The starting design was a helical, 93-residue minibinder that sat against a largely helical face of a peptidase M41 domain-containing protein from Amycolatopsis.

The target, possibly a single domain of that protein: MAKYTDEEAATLALAAHEVGHAMVCREYGLKVLGVWIRSDAGQMDHADPDMTNQAQVDGALAVFFGGLEAGAMWAQRNVGMWRGEAMRWSKKCSESDLGHYAKLRRQGSLSQAKHQDMARRVIRGNWGRIDRLAKKLAADGQLSGRHFT

The starting binder: DDDDEDAAADLAFLEKHRPELDRVFDQLLESDDDQDEFLARLFAGDEEESKATYDKYGSAEGLFEALEAALAAGDVKEARRIYLALYALIRAR

The binder's helix 1 ran past target G80 to M87, gathering side chains around W82 and offering acids to target R83, R120 and R124. Helix 2 met target G84, M87, R88, K91 and Q112, while helix 5 and the tail approached target W82, G84, E85 and R88. Every structure and binding effect described here was predicted by computation, not measured. Each mutant was built on the best design so far, the incumbent.

## Mutant 1: L14->F

L14->F gave a far poorer predicted binder. The leucine, in helix 1, had rested on target W82, and with phenylalanine the binder could no longer be placed reliably. Both side chains are hydrophobic, so the ring's size or shape may have been the problem.

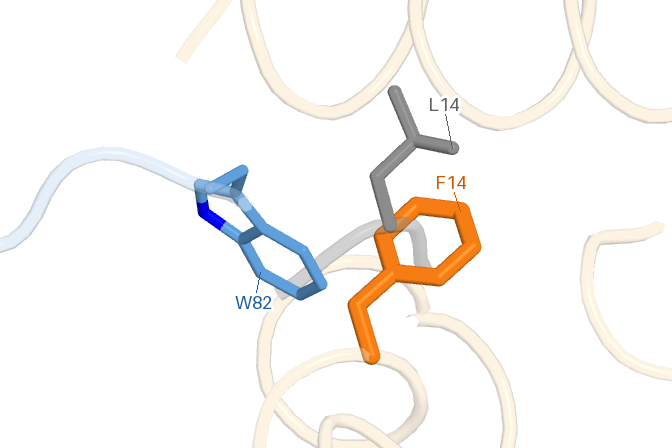
L14->F beside target W82, with the old side chain in gray, the new one in orange and the target in blue. These views use one predicted model apiece and draw its polar contacts as dashes; the text goes by what most predictions agree on, which may be fewer bonds.

## Mutant 2: E15->W/L29->E

The helix 1 pair E15->W/L29->E was predicted to be very harmful. E15 had only grazed target W82, as L29 had target M87, A113, Q116 and R120. No dependable complex emerged, and such light contacts did not explain the size of the loss.

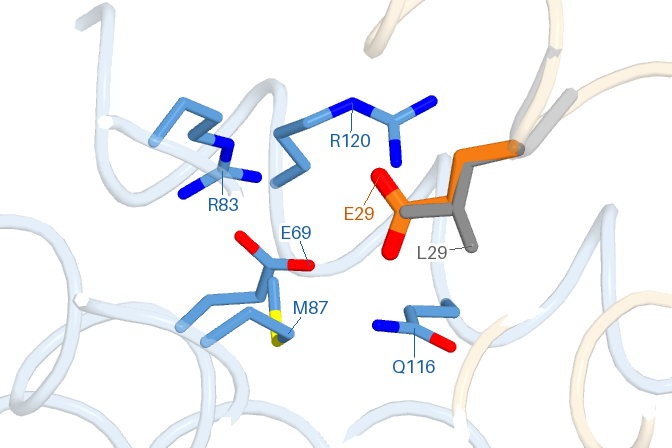
L29->E laid onto the earlier pose, with target E69, R83, M87, Q116 and R120.

## Mutant 3: L14->T/R18->L

With L14->T/R18->L, the design became a much poorer predicted binder. Both helix 1 residues had lain against target W82, and R18 also hydrogen-bonded to the backbone of target G80 and M81. Leucine cannot make those bonds and threonine offers less nonpolar surface, so either change could have left the docking uncertain.

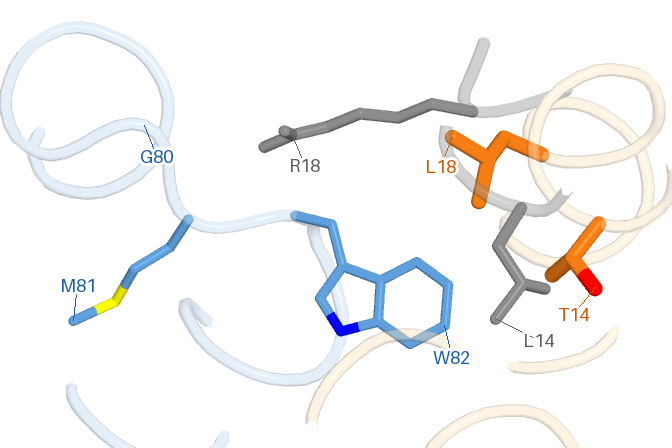
L14->T/R18->L with target G80, M81 and W82.

## Mutant 4: R18->L/R91->Q

R18->L/R91->Q was predicted to do severe harm, and no clear binding mode remained. R91, in helix 5, had sat close to target R88, so glutamine should have eased a repulsion. Losing R18's hold on the target loop may have outweighed that relief, though the two effects could not be separated.

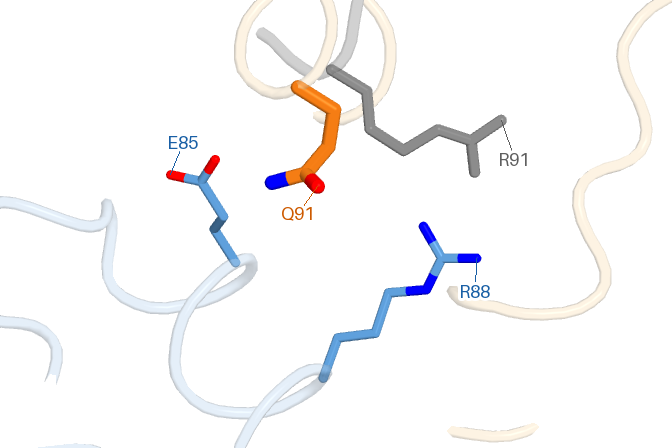
R91->Q superimposed on the earlier pose, with target E85 and R88.

## Mutant 5: F25->Y

F25->Y made a far poorer predicted binder. This helix 1 ring had covered target R83, G84 and M87, where glycine's lack of a side chain allows a close approach. One added hydroxyl left the complex ill-defined, suggesting a snug site with no room or partner for a polar group.

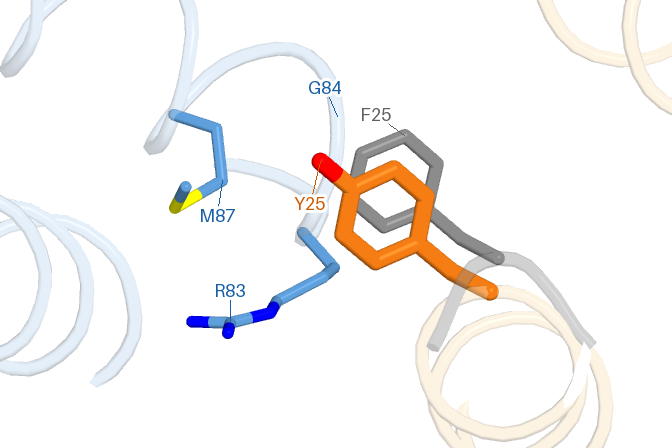
F25->Y with target R83, G84 and M87.

## Mutant 6: R18->N/D36->H

The combination R18->N/D36->H was predicted to be strongly harmful. D36, in helix 2, had hydrogen-bonded to target Q112, and asparagine was probably too short to reach the target backbone as R18 did. Without a trustworthy pose, neither change could be singled out.

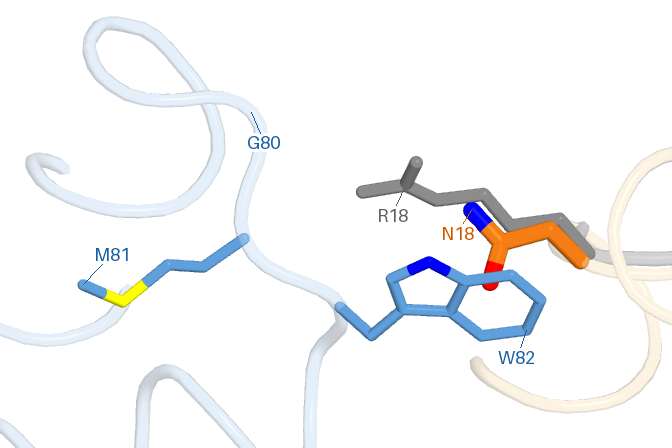
R18->N laid onto the earlier pose, with target G80, M81 and W82.

## Mutant 7: D36->G

D36->G gave a better predicted binder and became the incumbent. The aspartate's hydrogen bond to target Q112 disappeared, and glycine made no lasting contact in its place, so the contacts did not explain the gain. Exposed hydrogen bonds compete with water, and this one was apparently dispensable.

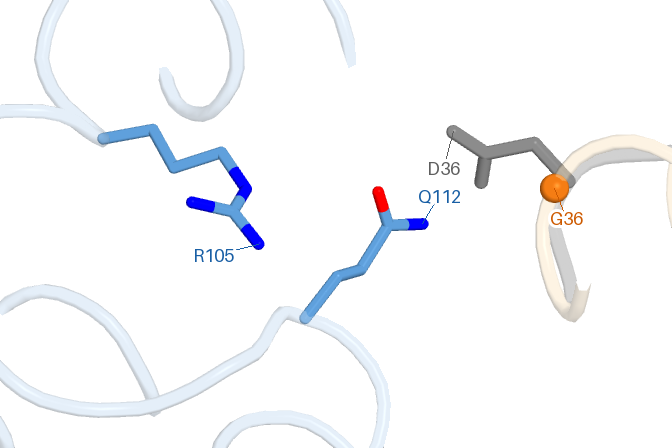
D36->G with target R105 and Q112.

## Mutant 8: L29->F/L39->F

Added to the G36 incumbent, L29->F/L39->F was predicted to be very harmful. Both leucines had only skimmed the target, with L39 reaching from helix 2 toward target Q112 and Q116. The larger rings yielded no credible arrangement, perhaps because they crowded the interface or the binder's own helices.

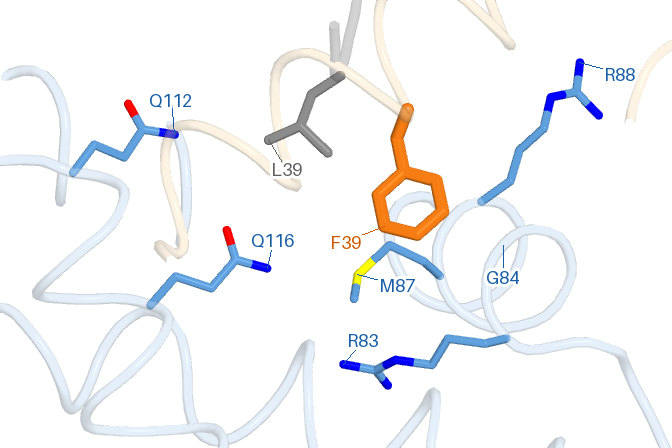
L39->F superimposed on the earlier pose, with target residues including M87, Q112 and Q116.

## Mutant 9: R18->D/F43->Y

R18->D/F43->Y produced a much poorer predicted binder, with no settled position on the target. F43, in helix 2, had leaned on target M87, R88 and K91, where a hydroxyl may have fitted badly. Aspartate, meanwhile, could not donate the hydrogen bonds that R18 had given the target loop.

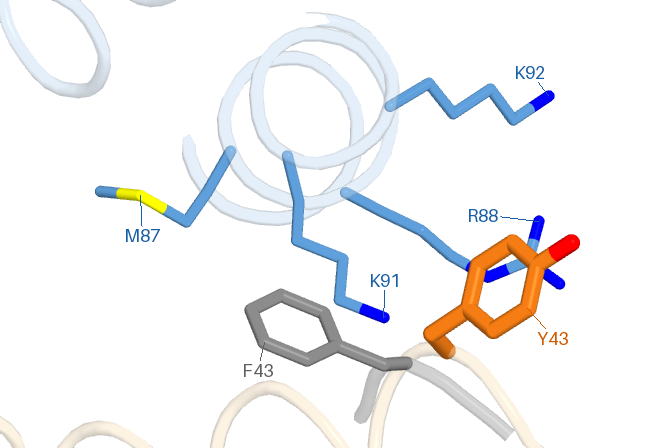
F43->Y laid onto the earlier pose, with target M87, R88, K91 and K92.

## Mutant 10: E15->W

On its own, E15->W was predicted to be highly harmful. The glutamate had merely brushed target W82, yet tryptophan put the whole pose in doubt, possibly by crowding the side chains around that ring. This change might have sufficed to spoil mutant 2, leaving the effect of L29->E unknown.

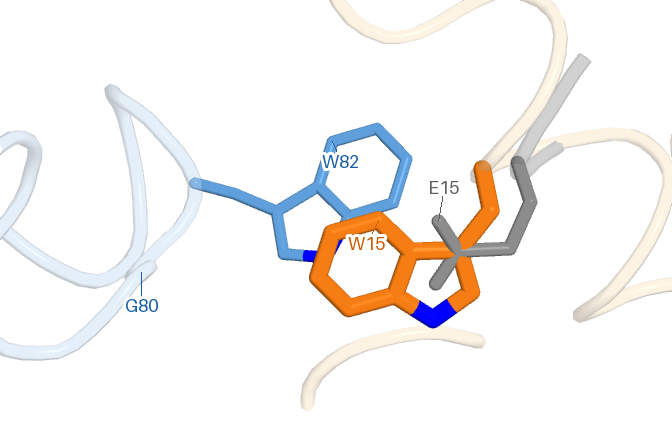
E15->W with target G80 and W82.

## Mutant 11: R93->I

R93->I left the design a far poorer predicted binder. The binder's terminal arginine had formed a salt bridge with target E85, which isoleucine cannot do. The complex was no longer modelled with confidence, suggesting that this charge pair helped to secure the tail.

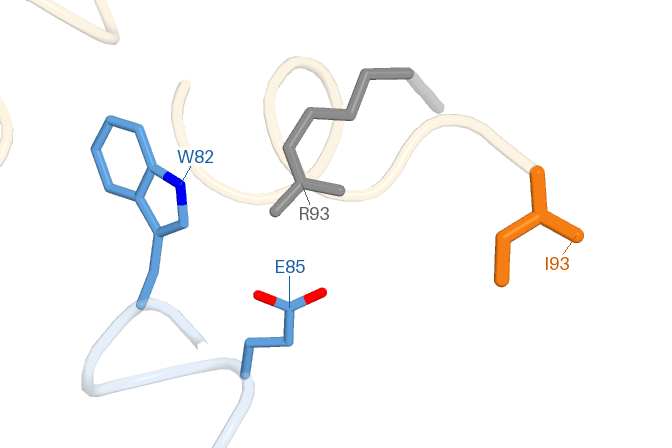
R93->I superimposed on the earlier pose, with target W82 and E85.

## Mutant 12: E15->L/R93->H

E15->L/R93->H was predicted to be harmful, though less drastically. Leucine kept a faint contact with target W82, while histidine lost the bridge to target E85 and found no steady partner. Binder Q35 gained a hydrogen bond to target Q112, and binder L42 settled against target M87. These gains did not compensate, and the missing bridge seemed the likeliest cost.

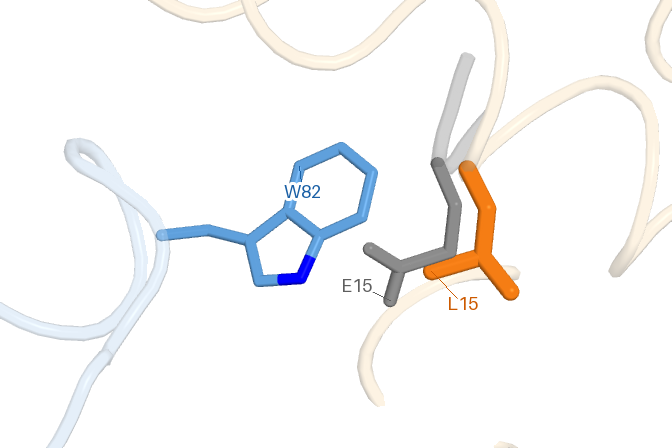
E15->L beside target W82.

## Mutant 13: F25->H

F25->H resulted in a much poorer predicted binder, whose placement was unreliable. Histidine offered a smaller, more polar ring to target R83, G84 and M87. Together with the tyrosine result, this suggested that the patch needed a nonpolar face, and that aromaticity alone was insufficient.

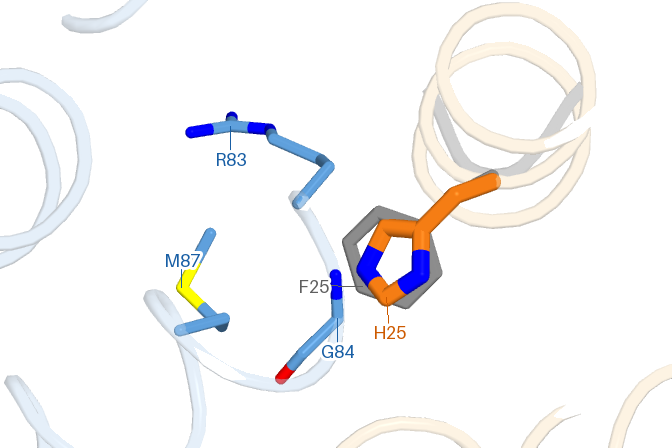
F25->H laid onto the earlier pose, with target R83, G84 and M87.

## Mutant 14: R18->E/L29->Y

For R18->E/L29->Y, the prediction was again severe harm and no convincing complex. Glutamate removed the donors that had bonded to target G80 and M81, while tyrosine enlarged a lightly contacting side chain. Each replacement of R18 had fared badly, but always alongside another change.

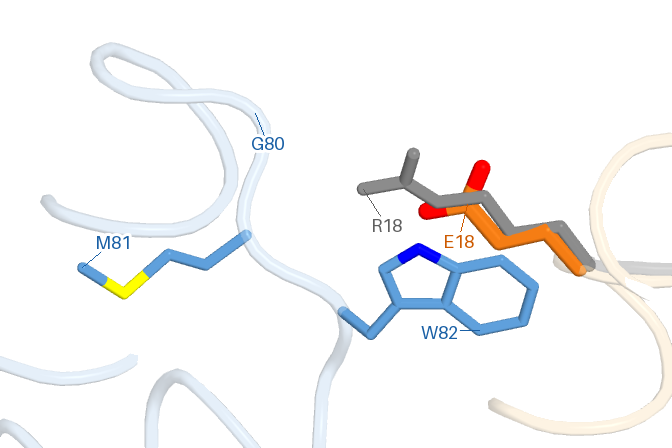
R18->E superimposed on the earlier pose, with target G80, M81 and W82.

## Mutant 15: Q35->N/Y87->D

Q35->N/Y87->D gave a far better predicted binder, and both changes joined G36 in the incumbent. In helix 2, Q35 had rested on target A113; the shorter asparagine kept that contact and added hydrogen bonds to target Q112 and Q116. In helix 5, Y87 had lain across target G84, E85 and R88, whereas aspartate formed a salt bridge with R88. Its charge may also have softened the repulsion between that target arginine and binder R91.

The surroundings adjusted too. Binder E30, D33 and L42 gained packing against target R120, S111 and M87, respectively. Binder L21 lost its contact with target W82, and the hydrogen bonds from binder D32 to target S111 and from binder F43's backbone to target R88 disappeared. Either change, or both, could have driven the gain.

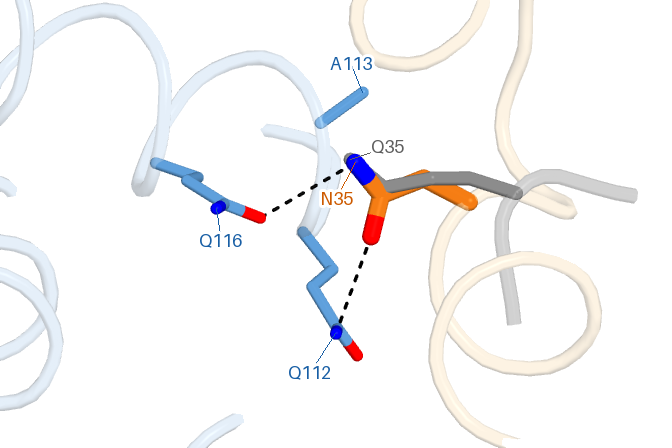
Q35->N with target Q112, A113 and Q116.

## Mutant 16: D22->N/F25->R

D22->N/F25->R was predicted to be very harmful, leaving the binding geometry unresolved. D22, in helix 1, had touched target R83 and hydrogen-bonded to its backbone, a bond that a neutral amide might make less well. Arginine replaced F25's nonpolar ring with a positive charge beside that same target arginine, a plausible mismatch given the other results at this position.

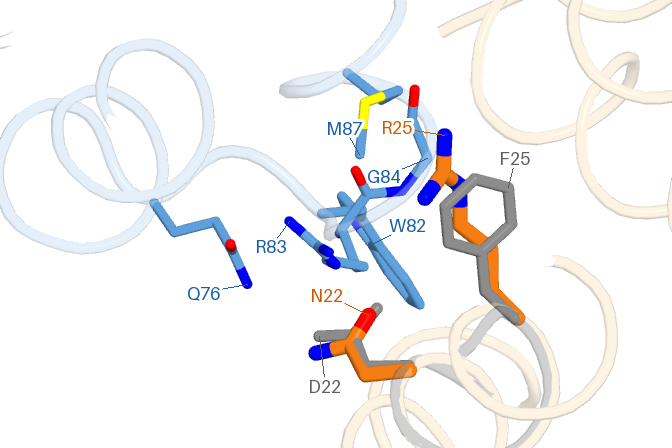
D22->N/F25->R laid onto the earlier pose, with target Q76, W82, R83, G84 and M87.

## The resulting design

The best design was mutant 15, carrying Q35->N/D36->G/Y87->D. It was a far better predicted binder than the start, with a confidently modelled interface.

Its sequence: DDDDEDAAADLAFLEKHRPELDRVFDQLLESDDDNGEFLARLFAGDEEESKATYDKYGSAEGLFEALEAALAAGDVKEARRIYLALDALIRAR

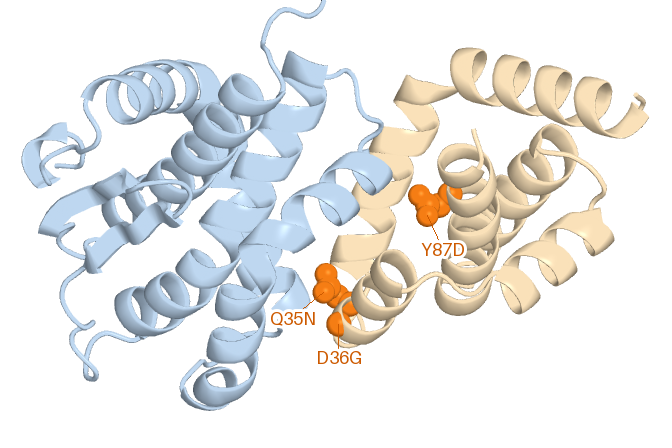
The final complex, with the target in pale blue, the binder in pale orange and the side chains that differ from the start as orange spheres.

## What the target wanted

The predictions favored a closely fitted nonpolar center. Binder L14, E15, R18 and I90 surrounded target W82, F25 covered target R83, G84 and M87, and L42 and F43 adjoined target M87. Single changes supported keeping phenylalanine at binder position 25 and avoiding large rings at 14 and 15. A long hydrogen-bond donor at 18 also looked preferable, although that evidence came only from paired changes.

Around this center, the predictions favored complementary charges: binder D26 against target R83 and R124, E30 against target R120, D87 against target R88, and R93 against target E85. Of these, only R93 was changed alone, and D26 and E30 were never varied. Near target Q112 and Q116, the preferred design had a short amide at binder position 35 and glycine at 36. The changes to avoid were extra bulk around target W82, polar groups in place of binder F25, and loss of the arginines at binder positions 93 and, probably, 18.